# Side-chain recognition between a minibinder and sigma-70

The target was RNA polymerase subunit sigma-70 from Bacteroidota, possibly a single domain of the protein.

Target sequence: MKNETQQKFGNLIKENQLLILKVSRIYTSTPQDCQDLFQEIVIQIWRAFPSFKGNSKITSWMYKIAIYTALMRVRKEKSALRFQDINDISENIIQVSYEPSDDENLEKLYTAISKLNLVEKAIVMLYLDGKSYDEMEEIIGINAGNLRVKMSRIKDKLKQLV

Starting sequence of the 80-residue minibinder: MSFLKLYLKAEFLYYFKLFFMIFLIKNPEKYKELKKNDKEQEKFIKKFIKRFSKYNGIKLTDKEIEREVKEFKKLIKRLQ

Structure prediction before any mutation:
């Protein structure tokens, strides 16, 4: 009984650690901050685990906890910084990681990807993970209609820049 | 595996799927071809994954490649 709950939780984290890590990376600037946020998210998921009712997909529920945990941490640690400033910092670090070659015209694609802000990267992350726009609204708090428009603009931006 | 290695691999896998979506958007004729033939779709996806991994110096296991192939197939279906 107690061991079954702990084993279930351990398996859930193991199966979904890349989900938690992706969220942790988006809202932090260094690998150490990312690791700290990852661990904090795991703690918050553990605390909420007994309350999960199955009304939504487990991964949507996990994303919601992860993103809200990340937002709380960002606000407490960097109250003098706006959310957009933190997003710009994370964006620049990602750029350095993915320099393309000129021969394959990949530089234009990496440049276009680097210009996505943190909100746009989160929208695309959830889109690529198969979340509906209604699920995305529940997770990130942006109206589903606005999410459709934002995703369409992201696609147009990426098509135009390449 | 250190946390730094896991961190870099996770970042790569996120941008990898995004990069494939951009490729399909830029190549609508190829997208149409891939939608019609499931076996050619899988073959193309594996080739794309191997080229992108090689270019970026990221090593993926066969199991990881098969997992990504399944995810890329879902993206092709949704992107319409």
């Amino acid at each position: 009984m107690k061991n079954e709950t702990q084993q279930k939780f351990g398996n859930l984290i193991k199966e979904n650690q890349l989900l938690i890590l992706k969220v942790s990376r988006i809202y932090t600037s260094t690998p150490q901050d990312c690791q700290d946020l990852f661990q904090e998210i795991v703690i918050q998921i553990w605390r909420a685990f007994p309350s999960f009712k199955g009304n939504s997909k487990i991964t949507s529920w996990m994303y919601k906890i992860a993103i809200y945990t990340a937002l709380m941490r960002v606000r407490k640690e960097k109250s003098a910084l706006r959310f957009q400033d933190i997003n710009d910092i994370s964006e620049n670090i990602i750029q350095v990681s993915y320099e393309p070659s000129d021969d394959e015209n990949l530089e234009k694609l990496y440049t276009a990807i680097s210009k996505l802000n943190l909100v746009e990267k989160a929208i695309v992350m959830l889109y690529l993970d198969g979340k509906s726009y209604d699920e995305m609204e529940e997770i990130i708090g942006i109206n589903a209609g606005n999410l459709r428009v934002k995703m369409s603009r992201i696609k147009d931006k990426l098509k135009q820049l390449v | 595996m250190s946390f730094l290695k896991l961190y870099l691999k996770a970042e790569f896998l996120y941008y990898f799927k995004l990069f494939f979506m951009i490729f399909l958007i830029k190549n609508p004729e190829k997208y149409k071809e891939l939608k019609k033939n499931d076996k050619e779709q899988e073959k193309f996806i594996k080739k794309f994954i191997k080229r992108f991994s090689k270019y970026n110096g990221i090593k993926l296991t066969d199991k990881e490649i098969e997992r990504e192939v399944k995810e890329f197939k879902k993206l092709i279906k949704r992107l319409q």

All structures and binding outcomes described here were computed, with no experimental measurement behind them.

## The site

The site was largely helical. Binder helix 1 ran from target Leu21 and Arg25, across a nonpolar surface formed by Leu109, Ile113 and Leu128, to the target's C-terminal residues. Binder helix 3 lay beside the target loop around Ser101, and helix 4 met the target backbone at Tyr127 and Lys131. Each variant was made from the best design so far, called the baseline, and compared with it.

## Lys17Trp

Lys17, in binder helix 1, rested against target Leu128. The predicted consequence of Lys17Trp for complex formation was a large loss. The variant could not be placed reliably on the target, so no contacts explained the result. A rigid indole may have been too bulky for a space that accepted a flexible lysine. Lys17 was retained.

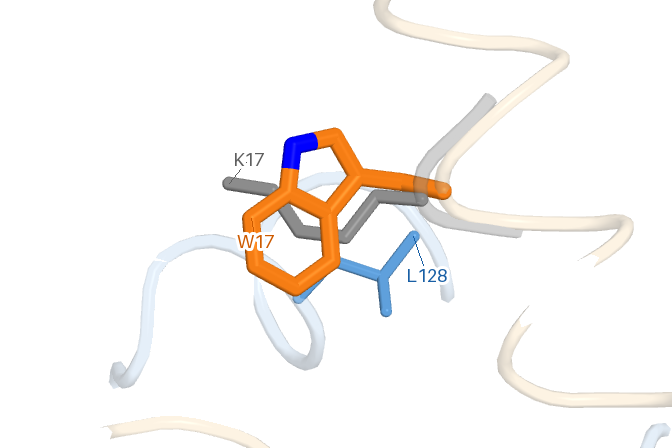
Lys17Trp beside target Leu128, with the old side chain in gray, the new one in orange and the target in blue. These views use one predicted model apiece and draw its polar contacts as dashes; the description keeps to bonds found in a majority of the models.

## Lys26Tyr

Farther along helix 1, binder Lys26 formed hydrogen bonds to the backbone of target Lys159 and Val162 and lay against Val162. With Lys26Tyr, the modelled hold of the binder on the target loosened greatly, and the mutation was dropped. No trustworthy binding geometry emerged. An ammonium group suits the exposed carbonyls at the end of a helix, an interaction that tyrosine probably could not reproduce.

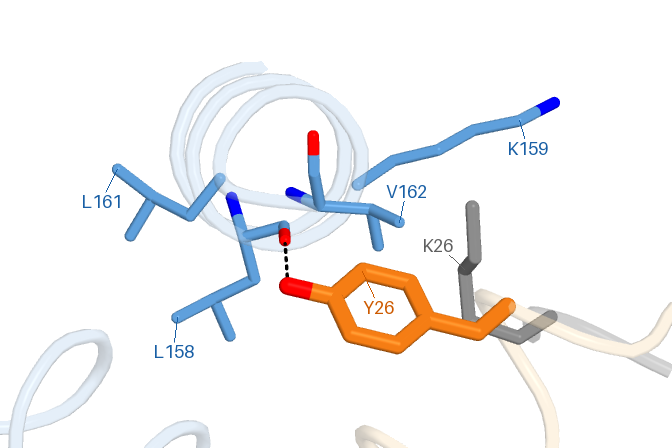
Lys26Tyr with target Leu158, Lys159, Leu161 and Val162.

## Tyr7Arg

Binder Tyr7, early in helix 1, made a hydrogen bond to target Arg25 and contacted Arg25, Pro31 and Cys34. Tyr7Arg seemed to enhance predicted affinity, and the variant became the baseline.

The arginine lay against target Leu21 and Cys34, while binder Lys17 gained a hydrogen bond to the backbone of target Leu128. Arginine can pack through its methylene groups, and these changes may have outweighed the cost of a positive charge near target Arg25.

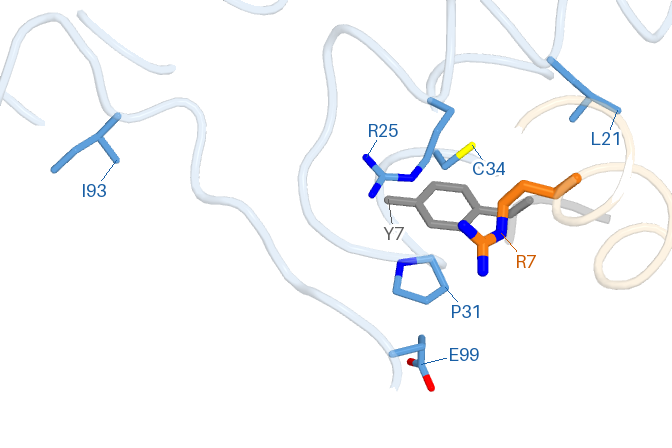
Tyr7Arg among target Leu21, Arg25, Pro31, Cys34 and Glu99.

## Lys26Val

In the new baseline, binder Lys26 still bonded to the backbone of target Lys159 and Val162, and now leaned on Lys159. With Lys26Val, the computed affinity fell steeply, and lysine stayed. Again the model gave no dependable arrangement of the complex. Since both a large aromatic and a small branched residue fared poorly, the likely requirement was lysine's combination of reach and a charged hydrogen-bond donor.

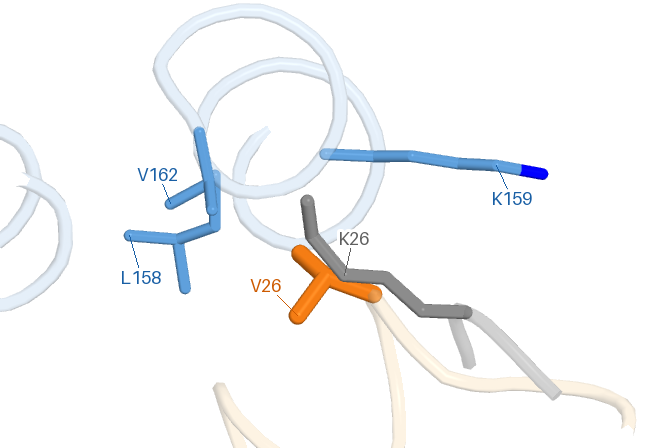
Lys26Val with target Leu158, Lys159 and Val162.

## Tyr15Ser

Binder Tyr15, midway along helix 1, contacted target Tyr110 and Ile113. The Tyr15Ser variant was predicted to bind about on par with the baseline and was not adopted. Serine only grazed target Leu109 and Tyr110, and binder Ala10 lost its contact with target Leu21. That the ring could be removed so cheaply suggested that tyrosine gained little from this nonpolar surface.

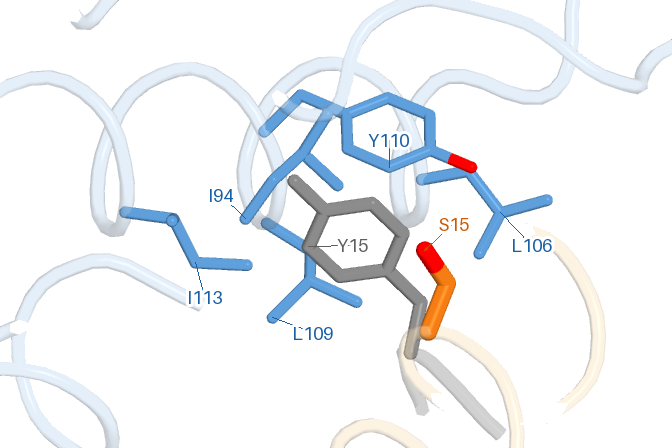
Tyr15Ser near target Leu106, Leu109, Tyr110 and Ile113.

## Arg78Met

From helix 4, binder Arg78 donated hydrogen bonds to the backbone of target Tyr127 and Lys131 and lay against Tyr127. For complex formation, Arg78Met brought a predicted loss, so arginine was kept.

Methionine contacted target Tyr127 and Gly130, and a backbone hydrogen bond with Tyr127 was present, but the bond to Lys131 was gone. In this baseline, the added packing apparently fell short of replacing the guanidinium group's interactions.

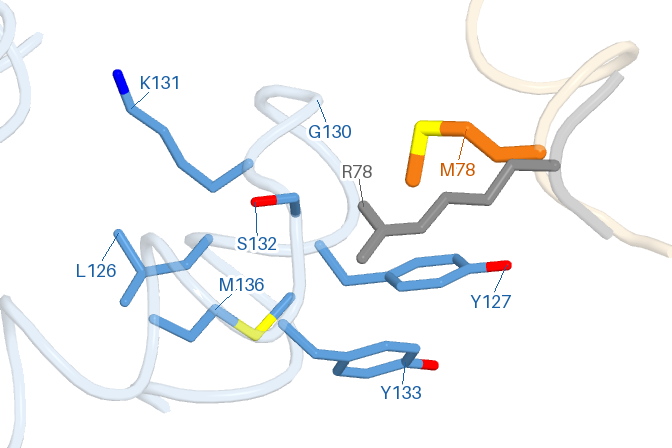
Arg78Met beside target Tyr127, Gly130 and Lys131.

## Met21Phe

Binder Met21, in helix 1, sat among target Tyr127, Leu128 and Met151. With Met21Phe, the binder's modelled hold was essentially unchanged, and the baseline stood. Phenylalanine kept those partners and also reached target Lys155. The position evidently had room for a ring, although the extra contact brought no clear benefit.

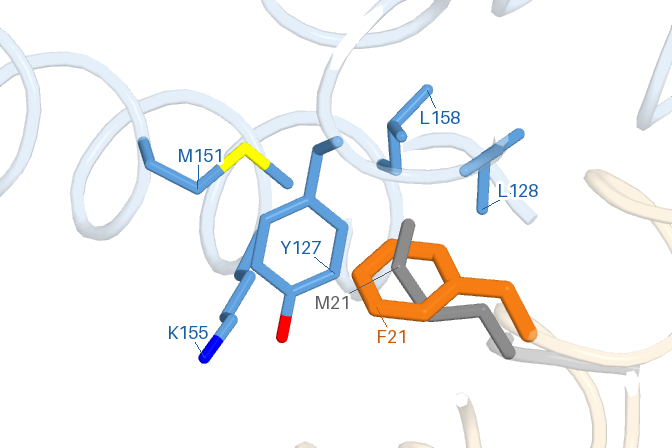
Met21Phe among target Tyr127, Leu128, Met151 and Lys155.

## Phe3Met

At the start of helix 1, binder Phe3 touched target Leu21, Gln35 and Phe38. Phe3Met appeared to leave predicted affinity intact and was not carried forward. Methionine retained only the contact with Leu21, which suggested that the ring's other contacts at this edge of the interface contributed little.

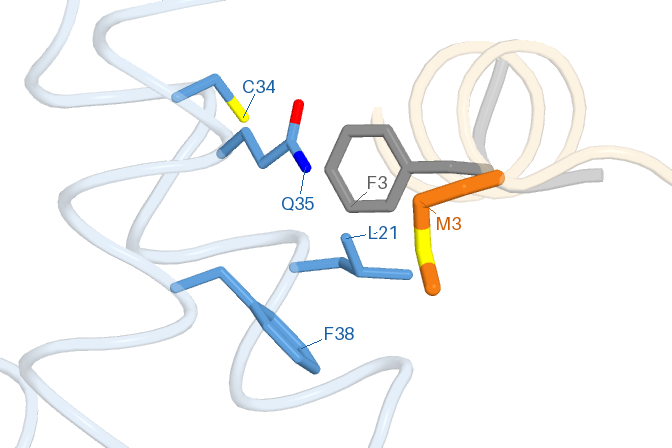
Phe3Met with target Leu21, Cys34, Gln35 and Phe38.

## Tyr55Lys

Binder Tyr55, in helix 3, made only glancing contact with Asp103 in a target loop. With Tyr55Lys, the computed affinity rose, and the mutation joined Tyr7Arg in the baseline.

Lysine formed a salt bridge with Asp103, and binder Phe19 gained a contact with target Asn105. The likely source of the improvement was charge complementarity: a poorly engaged ring gave way to a flexible cation that could reach the carboxylate.

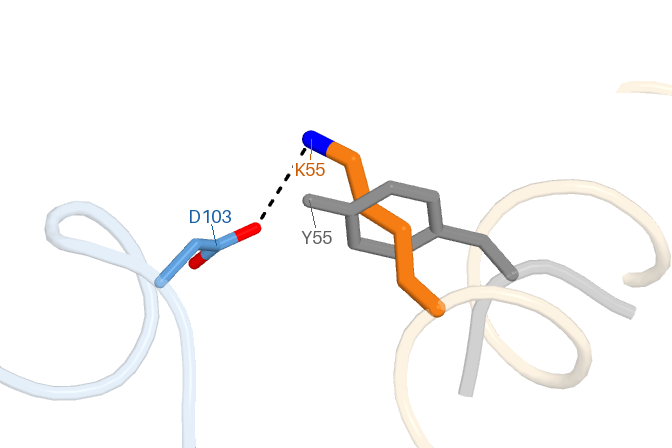
Tyr55Lys beside target Asp103.

## Met21Leu

Binder Met21 still spanned target Tyr127, Leu128 and Met151. The Met21Leu variant was predicted to bind more loosely than the baseline and was set aside. Leucine touched Tyr127 and Leu128 but no longer met Met151. Methionine and phenylalanine both made that contact and fared alike, so reach probably mattered here as well as hydrophobicity.

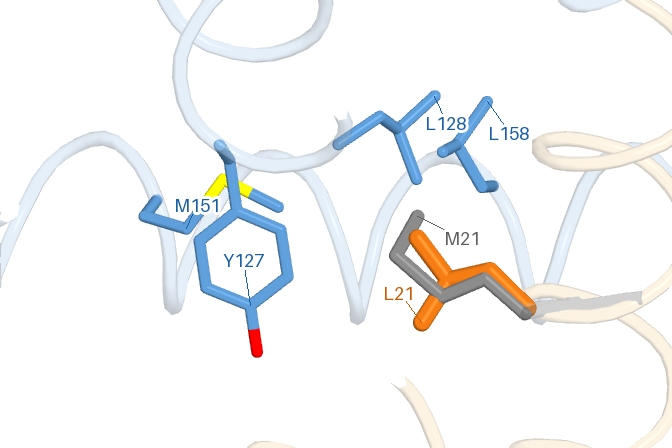
Met21Leu with target Tyr127, Leu128, Met151 and Leu158.

## Arg78Glu

Arg78Glu reversed the charge of the binder residue that bonded to the backbone of target Tyr127 and Lys131. Its computed effect on complex formation was a loss, and Arg78 remained.

Glutamate merely brushed Tyr127. A carboxylate cannot donate hydrogen bonds to backbone carbonyls, and it lacked the packing that methionine had offered. A new backbone hydrogen bond between binder Leu79 and target Lys155 apparently did not compensate.

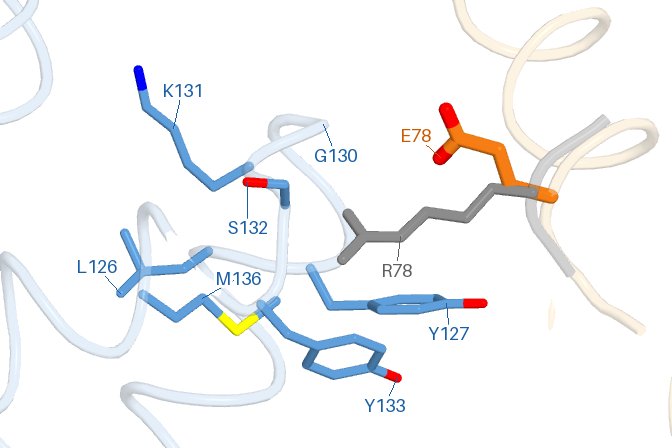
Arg78Glu near target Tyr127, Gly130 and Lys131.

## Tyr15Leu

Binder Tyr15 continued to lie against target Tyr110 and Ile113. With Tyr15Leu, the predicted hold on the target tightened greatly, and the variant became the baseline.

Leucine settled among target Leu106, Leu109 and Tyr110. Elsewhere, binder Arg7 gained contact with target Tyr98, binder Lys55 added packing against target Asp103, and binder Glu71 came near the like charge of target Asp129. Together with the serine result, this pointed to shape complementarity. Serine was probably too small and tyrosine imperfectly fitted, whereas a branched aliphatic chain matched the leucine-rich surface.

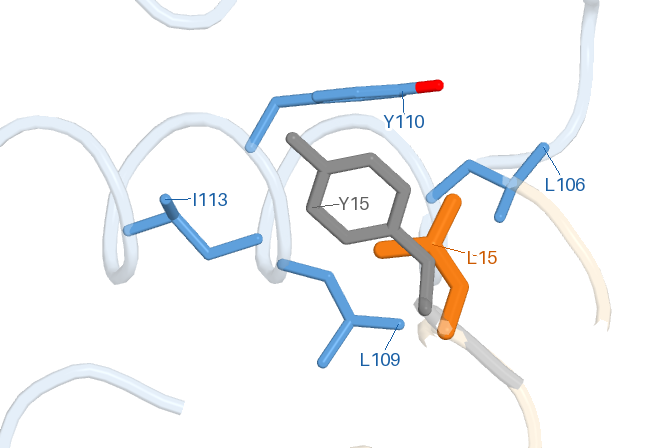
Tyr15Leu among target Leu106, Leu109, Tyr110 and Ile113.

## Glu71Asp

Binder Glu71, in helix 4, now held its carboxylate close to that of target Asp129. Glu71Asp seemed to leave the expected affinity as it was, and glutamate was kept. The shorter side chain had no persistent contact with the target. Any repulsion it relieved was probably weak, as is common when water screens surface charges.

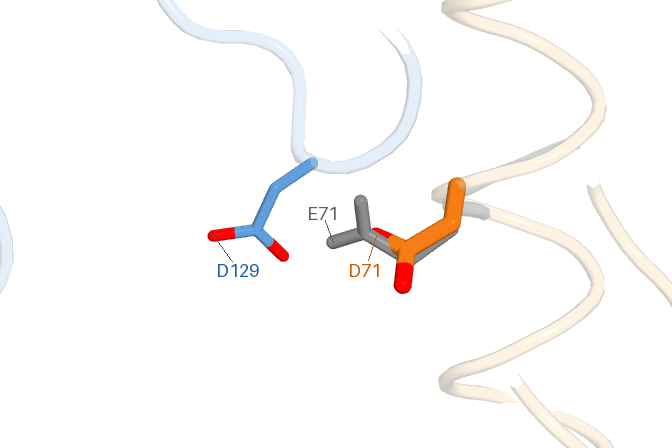
Glu71Asp and target Asp129.

## Ile22Phe

Binder Ile22, in helix 1, fitted against target Leu158 and Val162. With Ile22Phe, the modelled affinity fell sharply, and the mutation was discarded.

The ring contacted target Asn105, Leu109, Leu158 and Leu161 but left Val162. Binder Phe3 gained contact with target Cys34, binder Arg7 with target Pro31, and binder Lys26 bonded to the backbone of target Leu161. However, Arg7 lost its packing against target Tyr98 and a salt bridge that it made with Glu99 in the baseline, while binder Glu11 lost a hydrogen bond to target Tyr110. The larger side chain may have shifted the whole helix, trading valuable interactions for poorer ones.

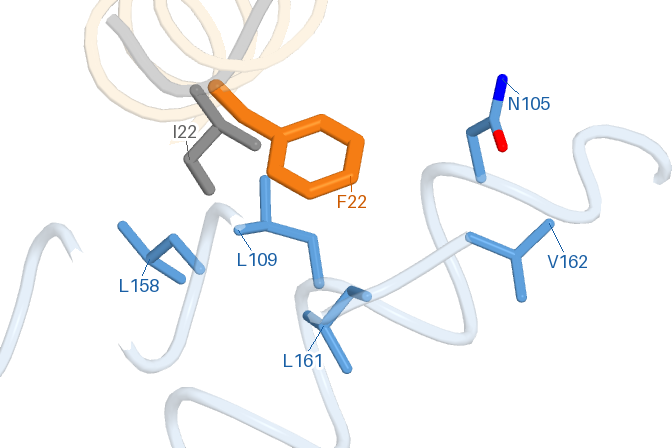
Ile22Phe with target Asn105, Leu109, Leu158, Leu161 and Val162.

## Arg78Met alongside Leu15 and Lys55

Arg78Met was repeated in a baseline that had since acquired Tyr15Leu/Tyr55Lys, with binder Arg78 still bonded to the backbone of target Tyr127 and Lys131. The variant was predicted to be roughly on par with the baseline and did not replace it.

Methionine made the same contacts as before, but binder Lys74 now also touched target Gly130. That contact may have offset the missing bond to Lys131. The cost of a mutation thus appeared to depend on the rest of the interface.

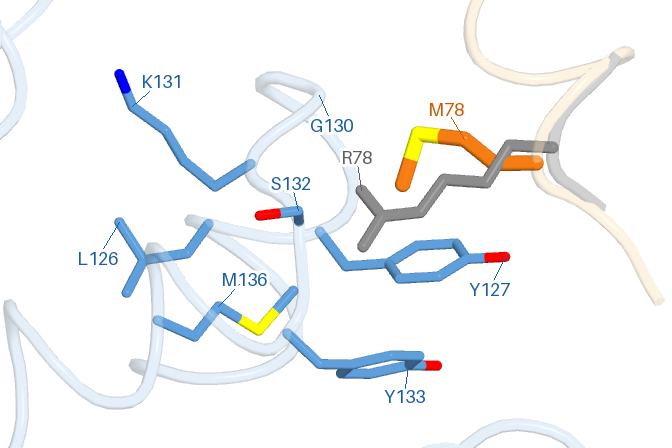
Arg78Met with target Tyr127, Gly130, Lys131 and their neighbours.

## The resulting design

The best design was Tyr7Arg/Tyr15Leu/Tyr55Lys, which had a confidently modelled interface and was predicted to bind far better than the starting design.

Final sequence: MSFLKLRLKAEFLYLFKLFFMIFLIKNPEKYKELKKNDKEQEKFIKKFIKRFSKKNGIKLTDKEIEREVKEFKKLIKRLQ

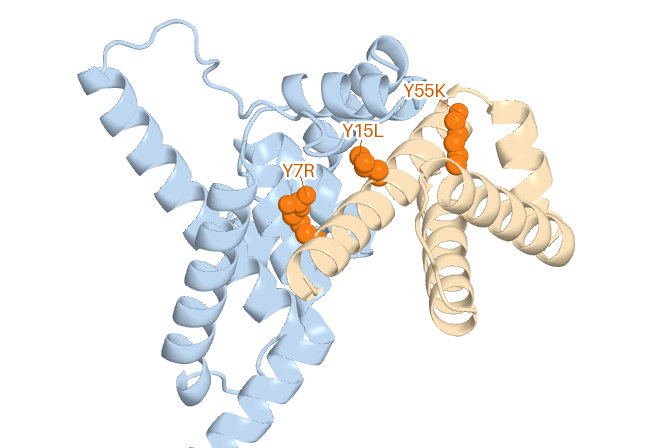
The whole final complex, with the target in pale blue, the binder in pale orange and the side chains of Tyr7Arg/Tyr15Leu/Tyr55Lys as orange spheres.

## What the target asked of a binder

The predictions favored an interface carried by helix 1, with nonpolar side chains matched in shape to the target. Binder position 15 was best served by leucine, facing target Leu106, Leu109 and Tyr110. Position 21 needed the reach of methionine or phenylalanine to meet target Met151, while position 22 preferred the compact isoleucine.

Around this core, the models favored long, basic binder residues: Arg7 near target Tyr98 and Glu99, Lys17 against Leu128, Lys26 at the target's C-terminal backbone, and Lys55 opposite Asp103. Binder Arg78 suited the backbone at target Tyr127 and Lys131, although methionine matched it in one background. Binder positions 3 and 71 were indifferent to the mutations tried.

The changes to avoid, by these predictions, were tryptophan at position 17, phenylalanine at 22 and replacement of Lys26 by tyrosine or valine, followed by leucine at 21 and a negative charge at 78.